Q: What are the two sequences?

A: The target is the PEP-utilising enzyme C-terminal domain-containing protein from Streptomyces sp. ISL-100, possibly just one domain of it: MSLPFINDERELDQVFDALAVEHPDAWGVFVETPAAVDRLPQMLGRGISAVNVGTKDLVQFILAADRLNRDAAHFYDTQHASVLGALERVVRTGSAHGVRAKVFSLAQDLDCYRAVLPADTEYMICAHELTQCTDDSPPEEP

The starting design is a 67-residue minibinder: PPLMRRLRRALRRILRRLPNPESLVVIIRNAPDGNRVIVSIADYDDEDGDPDVTLEINLASDDVEFI

Folding the sequences together gives this model.
């Protein structure tokens, strides 16, 4: 089970205390903020076994973007250099602690992320992105 | 993006038959030998369950193999 929106090891400790967690290795975190990127080594030091990147929220916090607000949505860039750097840092930090990070990716970003991130990165794409039928279908459809 | 095109082609019929696609994720990783991509369909909420489908995509060919 992975905890959303944990920023640092202090918040992780507070949740573990409140839930009386006895086996930290049954738990993971979502890295969704710049603070969580920075404090990930300390959170891994608590013995968690899973790291998931909540990429949509992380992009919004890195770029001060709001994908649901027309005035701010144009700042939302999942392939921005600062986003790619943060993703790489999370993956490499996880690997240094024996934990393979799982990166949530939009379908459109998969090839870009695979070109930049370490080869042992694992990706997660929501299945509904693969069932879409577009009007400009691939050359195999009229 | 050639990998996404192959994924859509390989998985299209399977994913359309599955209920509640909003809870399903496609998990993508490289095989250890670096020549193949391993693709699984799983329920996001059931991390302990076996994947519903697993297949391998060979990056050097058009072939897809179910496991």
């Amino acid at each position: 089970m992975s905890l959303p929106f944990i920023n640092d090891e202090r918040e992780l400790d507070q949740v573990f205390d409140a839930l009386a967690v006895e086996h930290p290795d049954a738990w993971g975190v979502f890295v969704e903020t710049p603070a969580a990127v920075d404090r990930l080594p300390q959170m891994l030091g608590r013995g968690i076994s899973a790291v998931n990147v909540g990429t949509k929220d992380l992009v919004q916090f890195i770029l001060a973007a709001d994908r649901l607000n027309r005035d701010a949505a144009h700042f939302y860039d999942t392939q921005h250099a600062s986003v790619l750097g943060a993703l790489e840092r999370v993956v490499r930090t996880g690997s240094a602690h024996g934990v393979r990070a799982k990166v949530f990716s939009l379908a459109q970003d998969l090839d870009c992320y695979r070109a930049v991130l370490p080869a042992d990165t694992e990706y997660m794409i929501c299945a509904h992105e693969l069932t879409q039928c577009t009007d400009d279908s691939p050359p195999e459809e009229p | 993006p050639p990998l996404m095109r192959r994924l859509r082609r390989a998985l299209r019929r399977i994913l359309r038959r599955l209920p509640n696609p909003e809870s399903l994720v496609v998990i993508i990783r490289n095989a250890p030998d670096g020549n193949r991509v391993i693709v699984s369909i799983a329920d996001y909420d059931d991390e302990d369950g076996d994947p519903d489908v697993t297949l391998e995509i060979n990056l050097a060919s058009d072939d897809v193999e179910f496991i």

Q: Where does the binder sit?

A: Its first strand pairs with the target's strand at Y123 and I125. Its first helix lies against the target's helical residues, including L110, R114, L130 and T131. All structures and binding effects here come from computation, not measurement. Each variant makes substitutions in the incumbent, the best binder so far.

Q: Do L3→E, R9→K and L11→M improve or worsen binding?

A: They are predicted to worsen it greatly. L3, in the first helix, rests on the target's L110 and R114. Glutamate gives that up and puts a negative charge near the target's D111, a likely source of repulsion. The neighboring M4 also loses its packing. M11 fits more closely against the target's L130, while position 9 makes no lasting contact either way. The starting design stays.

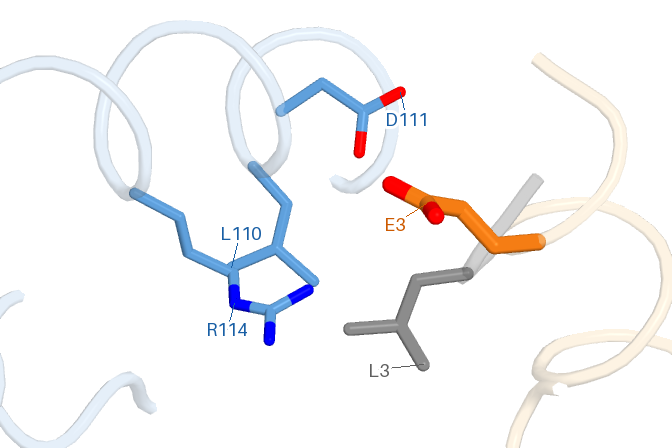
L3→E beside the target's L110, D111 and R114, with the old side chain gray, the new one orange and target residues blue. Dashes in these pictures mark polar contacts in a single prediction; the discussion ignores those that don't recur across predictions.

Q: Does I27→S make the binder stickier?

A: No, it is modelled as about equally sticky and is not kept. In the first strand, I27 lies against the target's E122 and M124. Serine still touches M124 and hydrogen-bonds to E122, which may compensate for its smaller nonpolar surface.

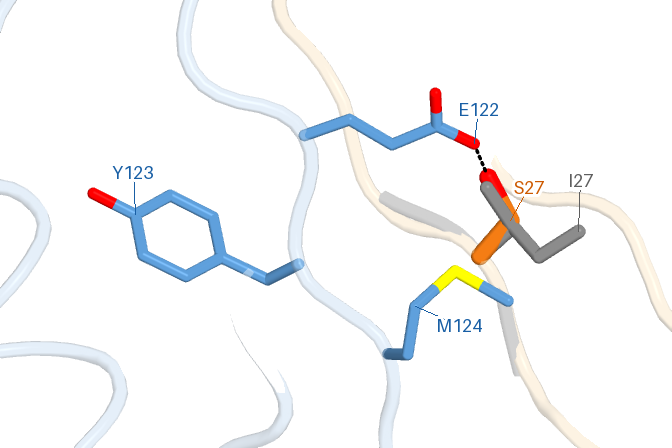
I27→S with the target's E122, Y123 and M124.

Q: Would the L15→I variant bind better or worse than the incumbent?

A: Better, by prediction, so it takes over. Both side chains reach from the first helix to the target's A127, L130 and T131, but the binder's L11 now settles against L130 too. Isoleucine branches closer to the backbone, which may give the helix a snugger fit.

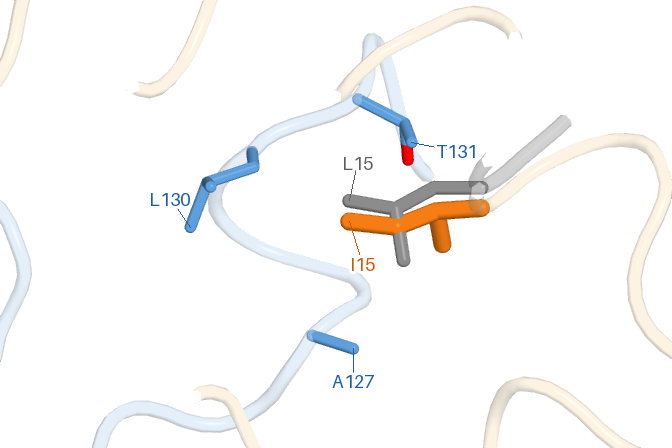
L15→I with the target's A127, L130 and T131.

Q: What's the verdict on L24→V, V25→I and N30→M?

A: Unfavorable: much weaker predicted binding, so the incumbent stays. All lie in the first strand. V24 adds packing against the target's A127, and I25 reaches beyond M124 to I125 and C126. But N30 hydrogen-bonds to the target's R114 and the backbone of A119, and methionine only grazes them. That loss is a plausible cause, although the binder's L11 and Y44 also lose contacts.

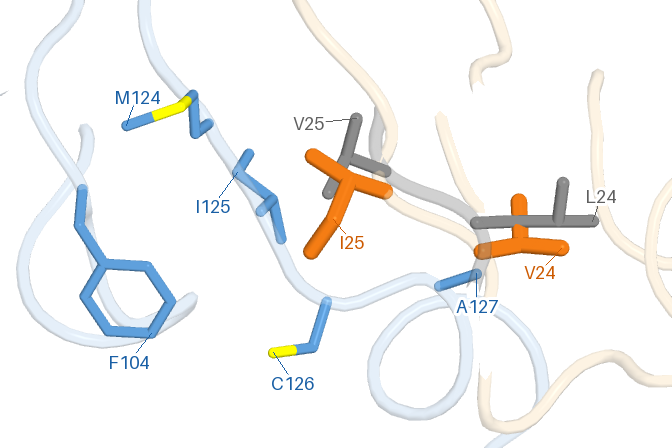
V25→I and L24→V with the target's F104 and M124 through A127.

Q: Do R16→Q, Y44→N and L59→M help or hurt?

A: They hurt predicted binding and are dropped. Helix position 16 still touches the target's T131, and loop position 59 loses only a faint contact with R114. The clearest change is at loop residue Y44, whose ring lies against the target's F104. The smaller, polar asparagine hardly reaches it, which may explain the decline.

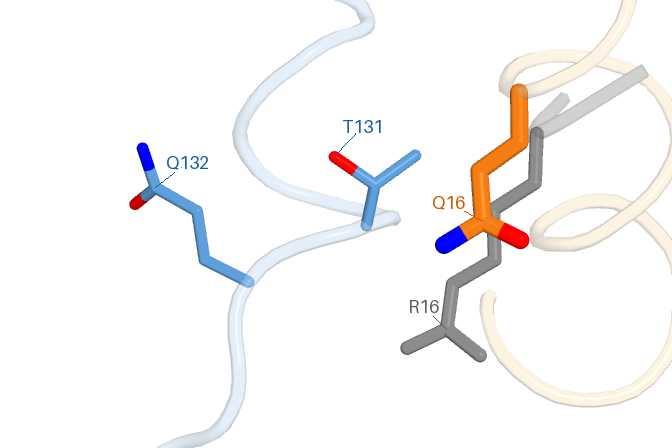
R16→Q with the target's T131 and Q132.

Q: Does V25→I alone make it stickier?

A: No, it is expected to be about equally sticky, so valine stays. The larger side chain adds the target's F104, I125 and C126 to its M124 contact, while the binder's I28 loses packing against Y123. Touching more residues need not improve a design.

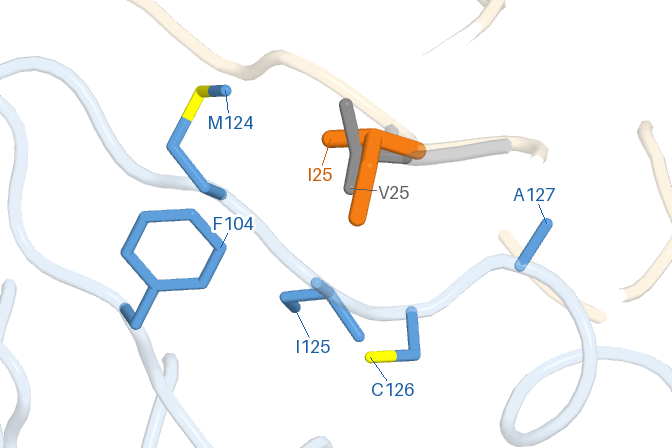
V25→I with the target's F104 and M124 through A127.

Q: Would a variant with L7→I, I27→F and E47→W bind better or worse?

A: Better in the model, and it becomes the incumbent. F27 keeps the target's E122 and M124 and extends to K102. Loop position 47 trades a salt bridge with K102 for packing against the target's F30 and M124. Helix position 7 still only brushes L110 and L130. The rings may cover more nonpolar surface, but no single substitution can be credited.

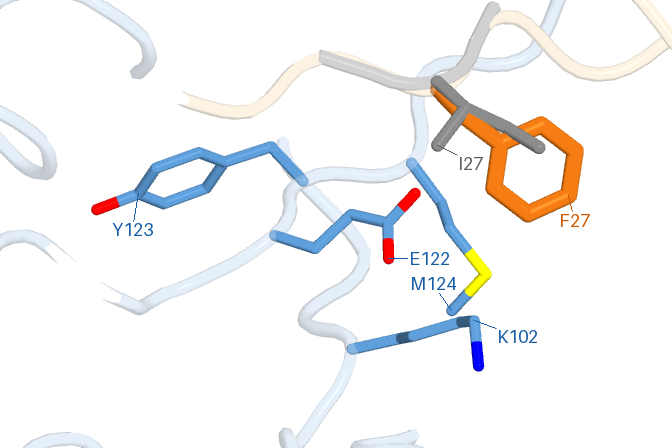
I27→F with the target's K102, E122, Y123 and M124.

Q: What's the verdict on W47→P with D52→Y?

A: Favorable: stronger predicted binding, and both carry forward. The contacts do not explain it. Proline gives up the tryptophan's packing against the target's F30 and M124, the binder's F27 loses K102, and position 52, in the third strand, has no stable contact before or after. An effect on the binder's own fold is possible.

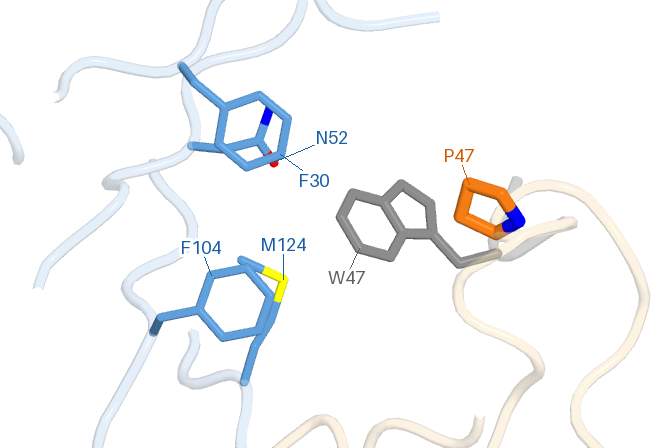
W47→P with the target's F30, N52, F104 and M124.

Q: Does V25→I improve or worsen binding on this background?

A: Neither; the prediction looks neutral, and valine stays. Isoleucine reaches the target's F104 and C126 as well as M124. This spot seems to accept the extra methylene without rewarding it.

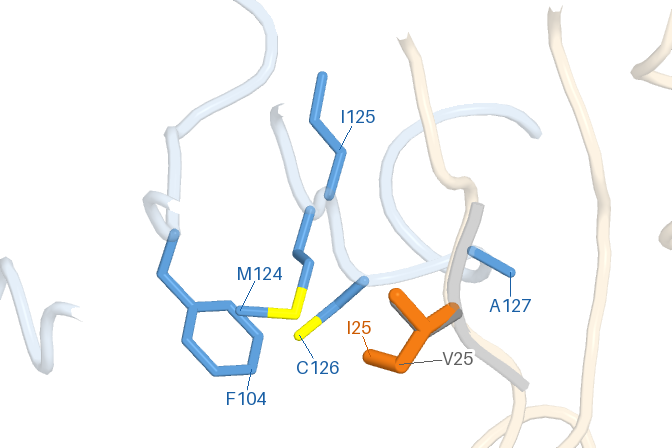
V25→I with the target's F104 and M124 through A127.

Q: Do L3→D, R12→W and I15→V make it stickier?

A: No, far less sticky by prediction, and they are discarded. D3 loses leucine's packing against the target's L110 and R114 and its backbone hydrogen bond to D111. W12 touches T131 as arginine does, but the shorter V15 lets go of A127 and L130. The binder shifts on the target, plausibly because the helix loses nonpolar anchors at both ends.

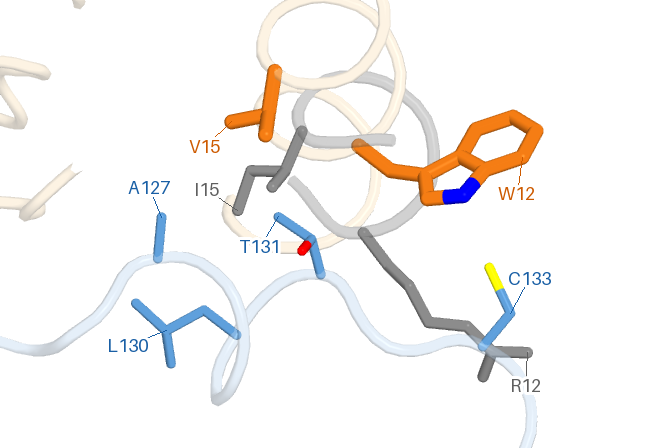
R12→W and I15→V with the target's A127, L130, T131 and C133.

Q: Would I28→V with N30→D bind better or worse than the incumbent?

A: About the same in the model, so neither is adopted. V28 keeps its backbone bond to the target's Y123 and its packing against L110, but no longer reaches I125. D30 replaces hydrogen bonds to the target's R114 and A119 with a salt bridge to R114, apparently a fair exchange.

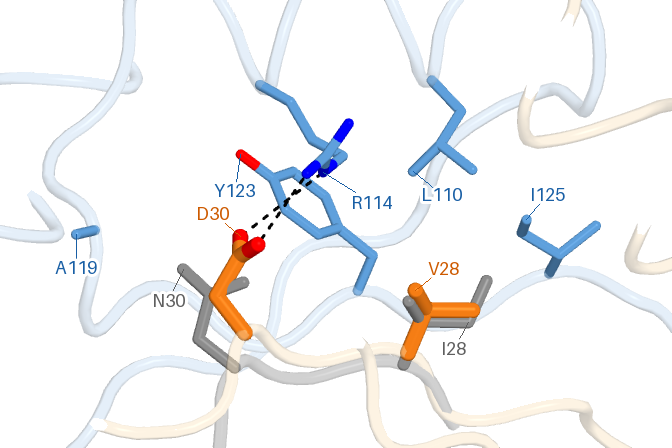
I28→V and N30→D with the target's L110, R114, A119, Y123 and I125.

Q: What's the verdict on A60→R?

A: Indifferent: no real change in predicted binding, and alanine stays. Neither side chain at this loop position makes lasting contact with the target, so the added charge has no evident partner there.

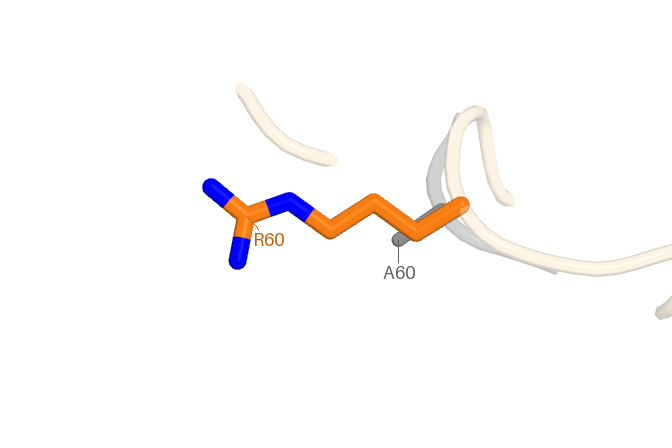
A60→R, with no target residue close enough to be drawn.

Q: Do F27→S and I28→V improve or worsen binding?

A: Neither; they are computed to be neutral and are not kept. S27 hydrogen-bonds to the target's E122 and still touches M124, while V28 loses I125. The binder's M4 gains a backbone hydrogen bond to the target's D111. The strand pairing survives, which may be why smaller side chains are tolerated.

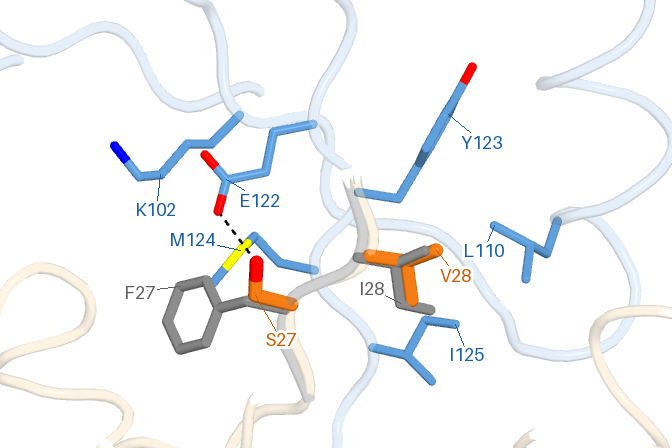
I28→V and F27→S with the target's K102, L110 and E122 through I125.

Q: Do R13→D, I28→V and N30→D make it stickier?

A: No, predicted stickiness is about equal, and the incumbent stands. V28 again loses the target's I125, and D30 pairs with R114. Helix position 13 has no stable target contact with either charge, which probably explains why reversing it matters little.

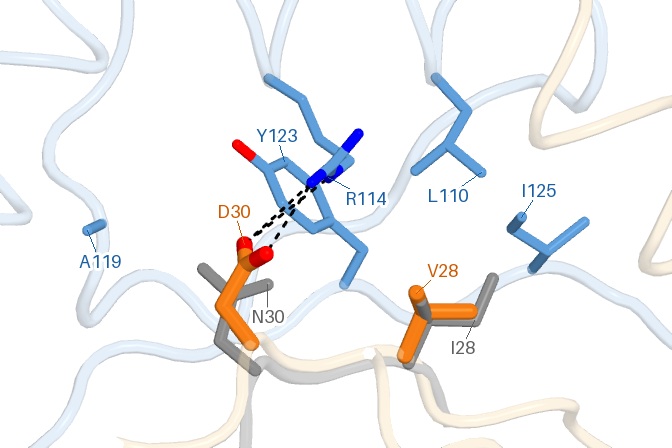
I28→V and N30→D with the target's L110, R114, A119, Y123 and I125.

Q: Would I28→V, N30→D and D50→P bind better or worse?

A: Worse, by prediction, so they are dropped. D30 still forms its salt bridge with the target's R114, but V28 now loses L110 as well as I125. Since that pair is neutral without it, D50→P is implicated. Loop position 50 makes no lasting target contact, so proline may act indirectly by constraining the backbone.

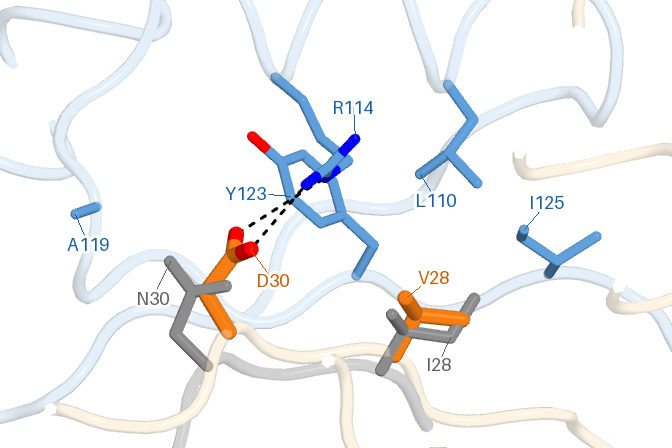
I28→V and N30→D with the target's L110, R114, A119, Y123 and I125.

Q: What's the verdict on L3→R, V26→I and N30→Y?

A: Unfavorable: far weaker predicted binding, and none is kept. R3 loses leucine's packing and brings a positive charge near the target's R114. Y30 leans on R114 but lacks asparagine's hydrogen bonds. I26 preserves valine's contacts, while the binder's I15 loses the target's L130. Positions 3 and 30 are the likelier causes, though their effects cannot be separated.

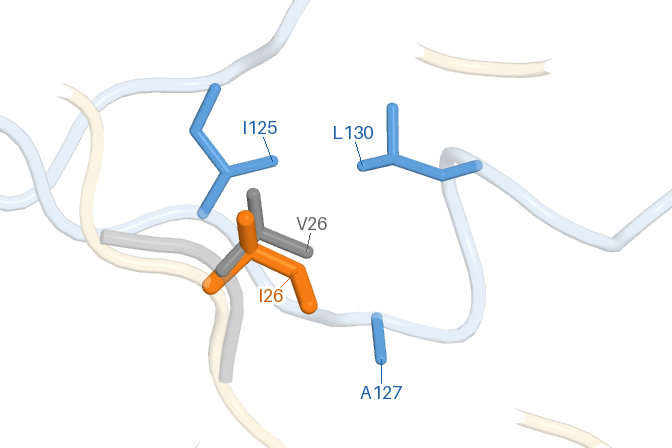
V26→I with the target's I125, A127 and L130.

Q: Do R12→D and N30→D improve or worsen binding?

A: They worsen it in the model, so the incumbent remains. R12's long side chain rests on the target's T131, which aspartate only skims. D30 bridges to R114, while the binder's I28 and Y44 lose the target's L110 and F104. N30→D is tolerated alongside I28→V, so suspicion falls on R12→D, without proof.

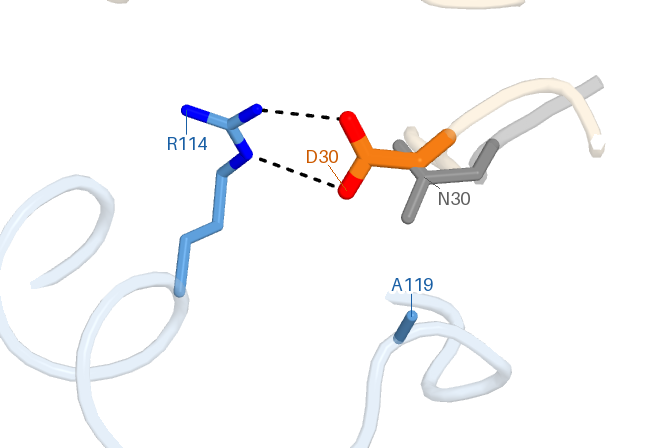
N30→D with the target's R114 and A119.

Q: Which design is best overall?

A: The one carrying L7→I, L15→I, I27→F, E47→P and D52→Y. It is predicted to bind far better than the start, with a confidently modelled interface: PPLMRRIRRALRRIIRRLPNPESLVVFIRNAPDGNRVIVSIADYDDPDGDPYVTLEINLASDDVEFI

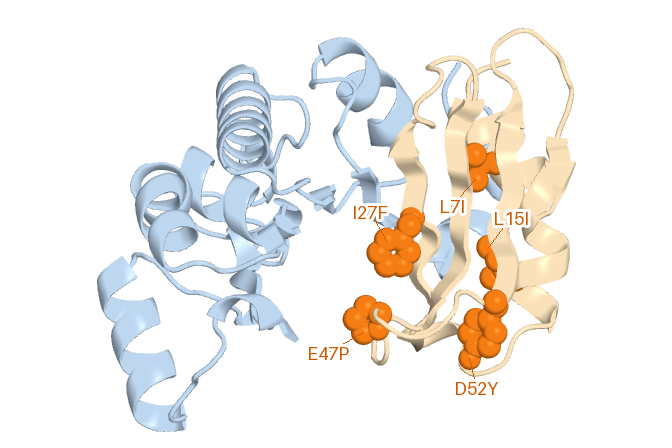
The whole final complex, with the target pale blue, the binder pale orange and side chains that differ from the start as orange spheres.

Q: What does this target want from a binder?

A: The predictions favor a paired strand beside a helix with a nonpolar face. Binder residues 24, 26 and 28 make backbone hydrogen bonds to the target's A127, I125 and Y123. Side chains there and nearby have some latitude: 25 and 28 accept valine or isoleucine, and 27 accepts serine or a bulky nonpolar residue.

On the helix, they favor L3 and M4 near the target's L110, isoleucine at 15 against A127 and L130, and a long side chain at 12 against T131. Position 30 suits asparagine, or perhaps aspartate, facing the target's R114, and Y44 supplies a ring for the target's F30 and F104. P47 and Y52 are favored together, for reasons the contacts leave open.

They argue against either charge at 3, bulky replacements at 30, shorter side chains at 12, 15 or 44, and proline at 50. Each warning comes from combined substitutions, so the blame is inferred.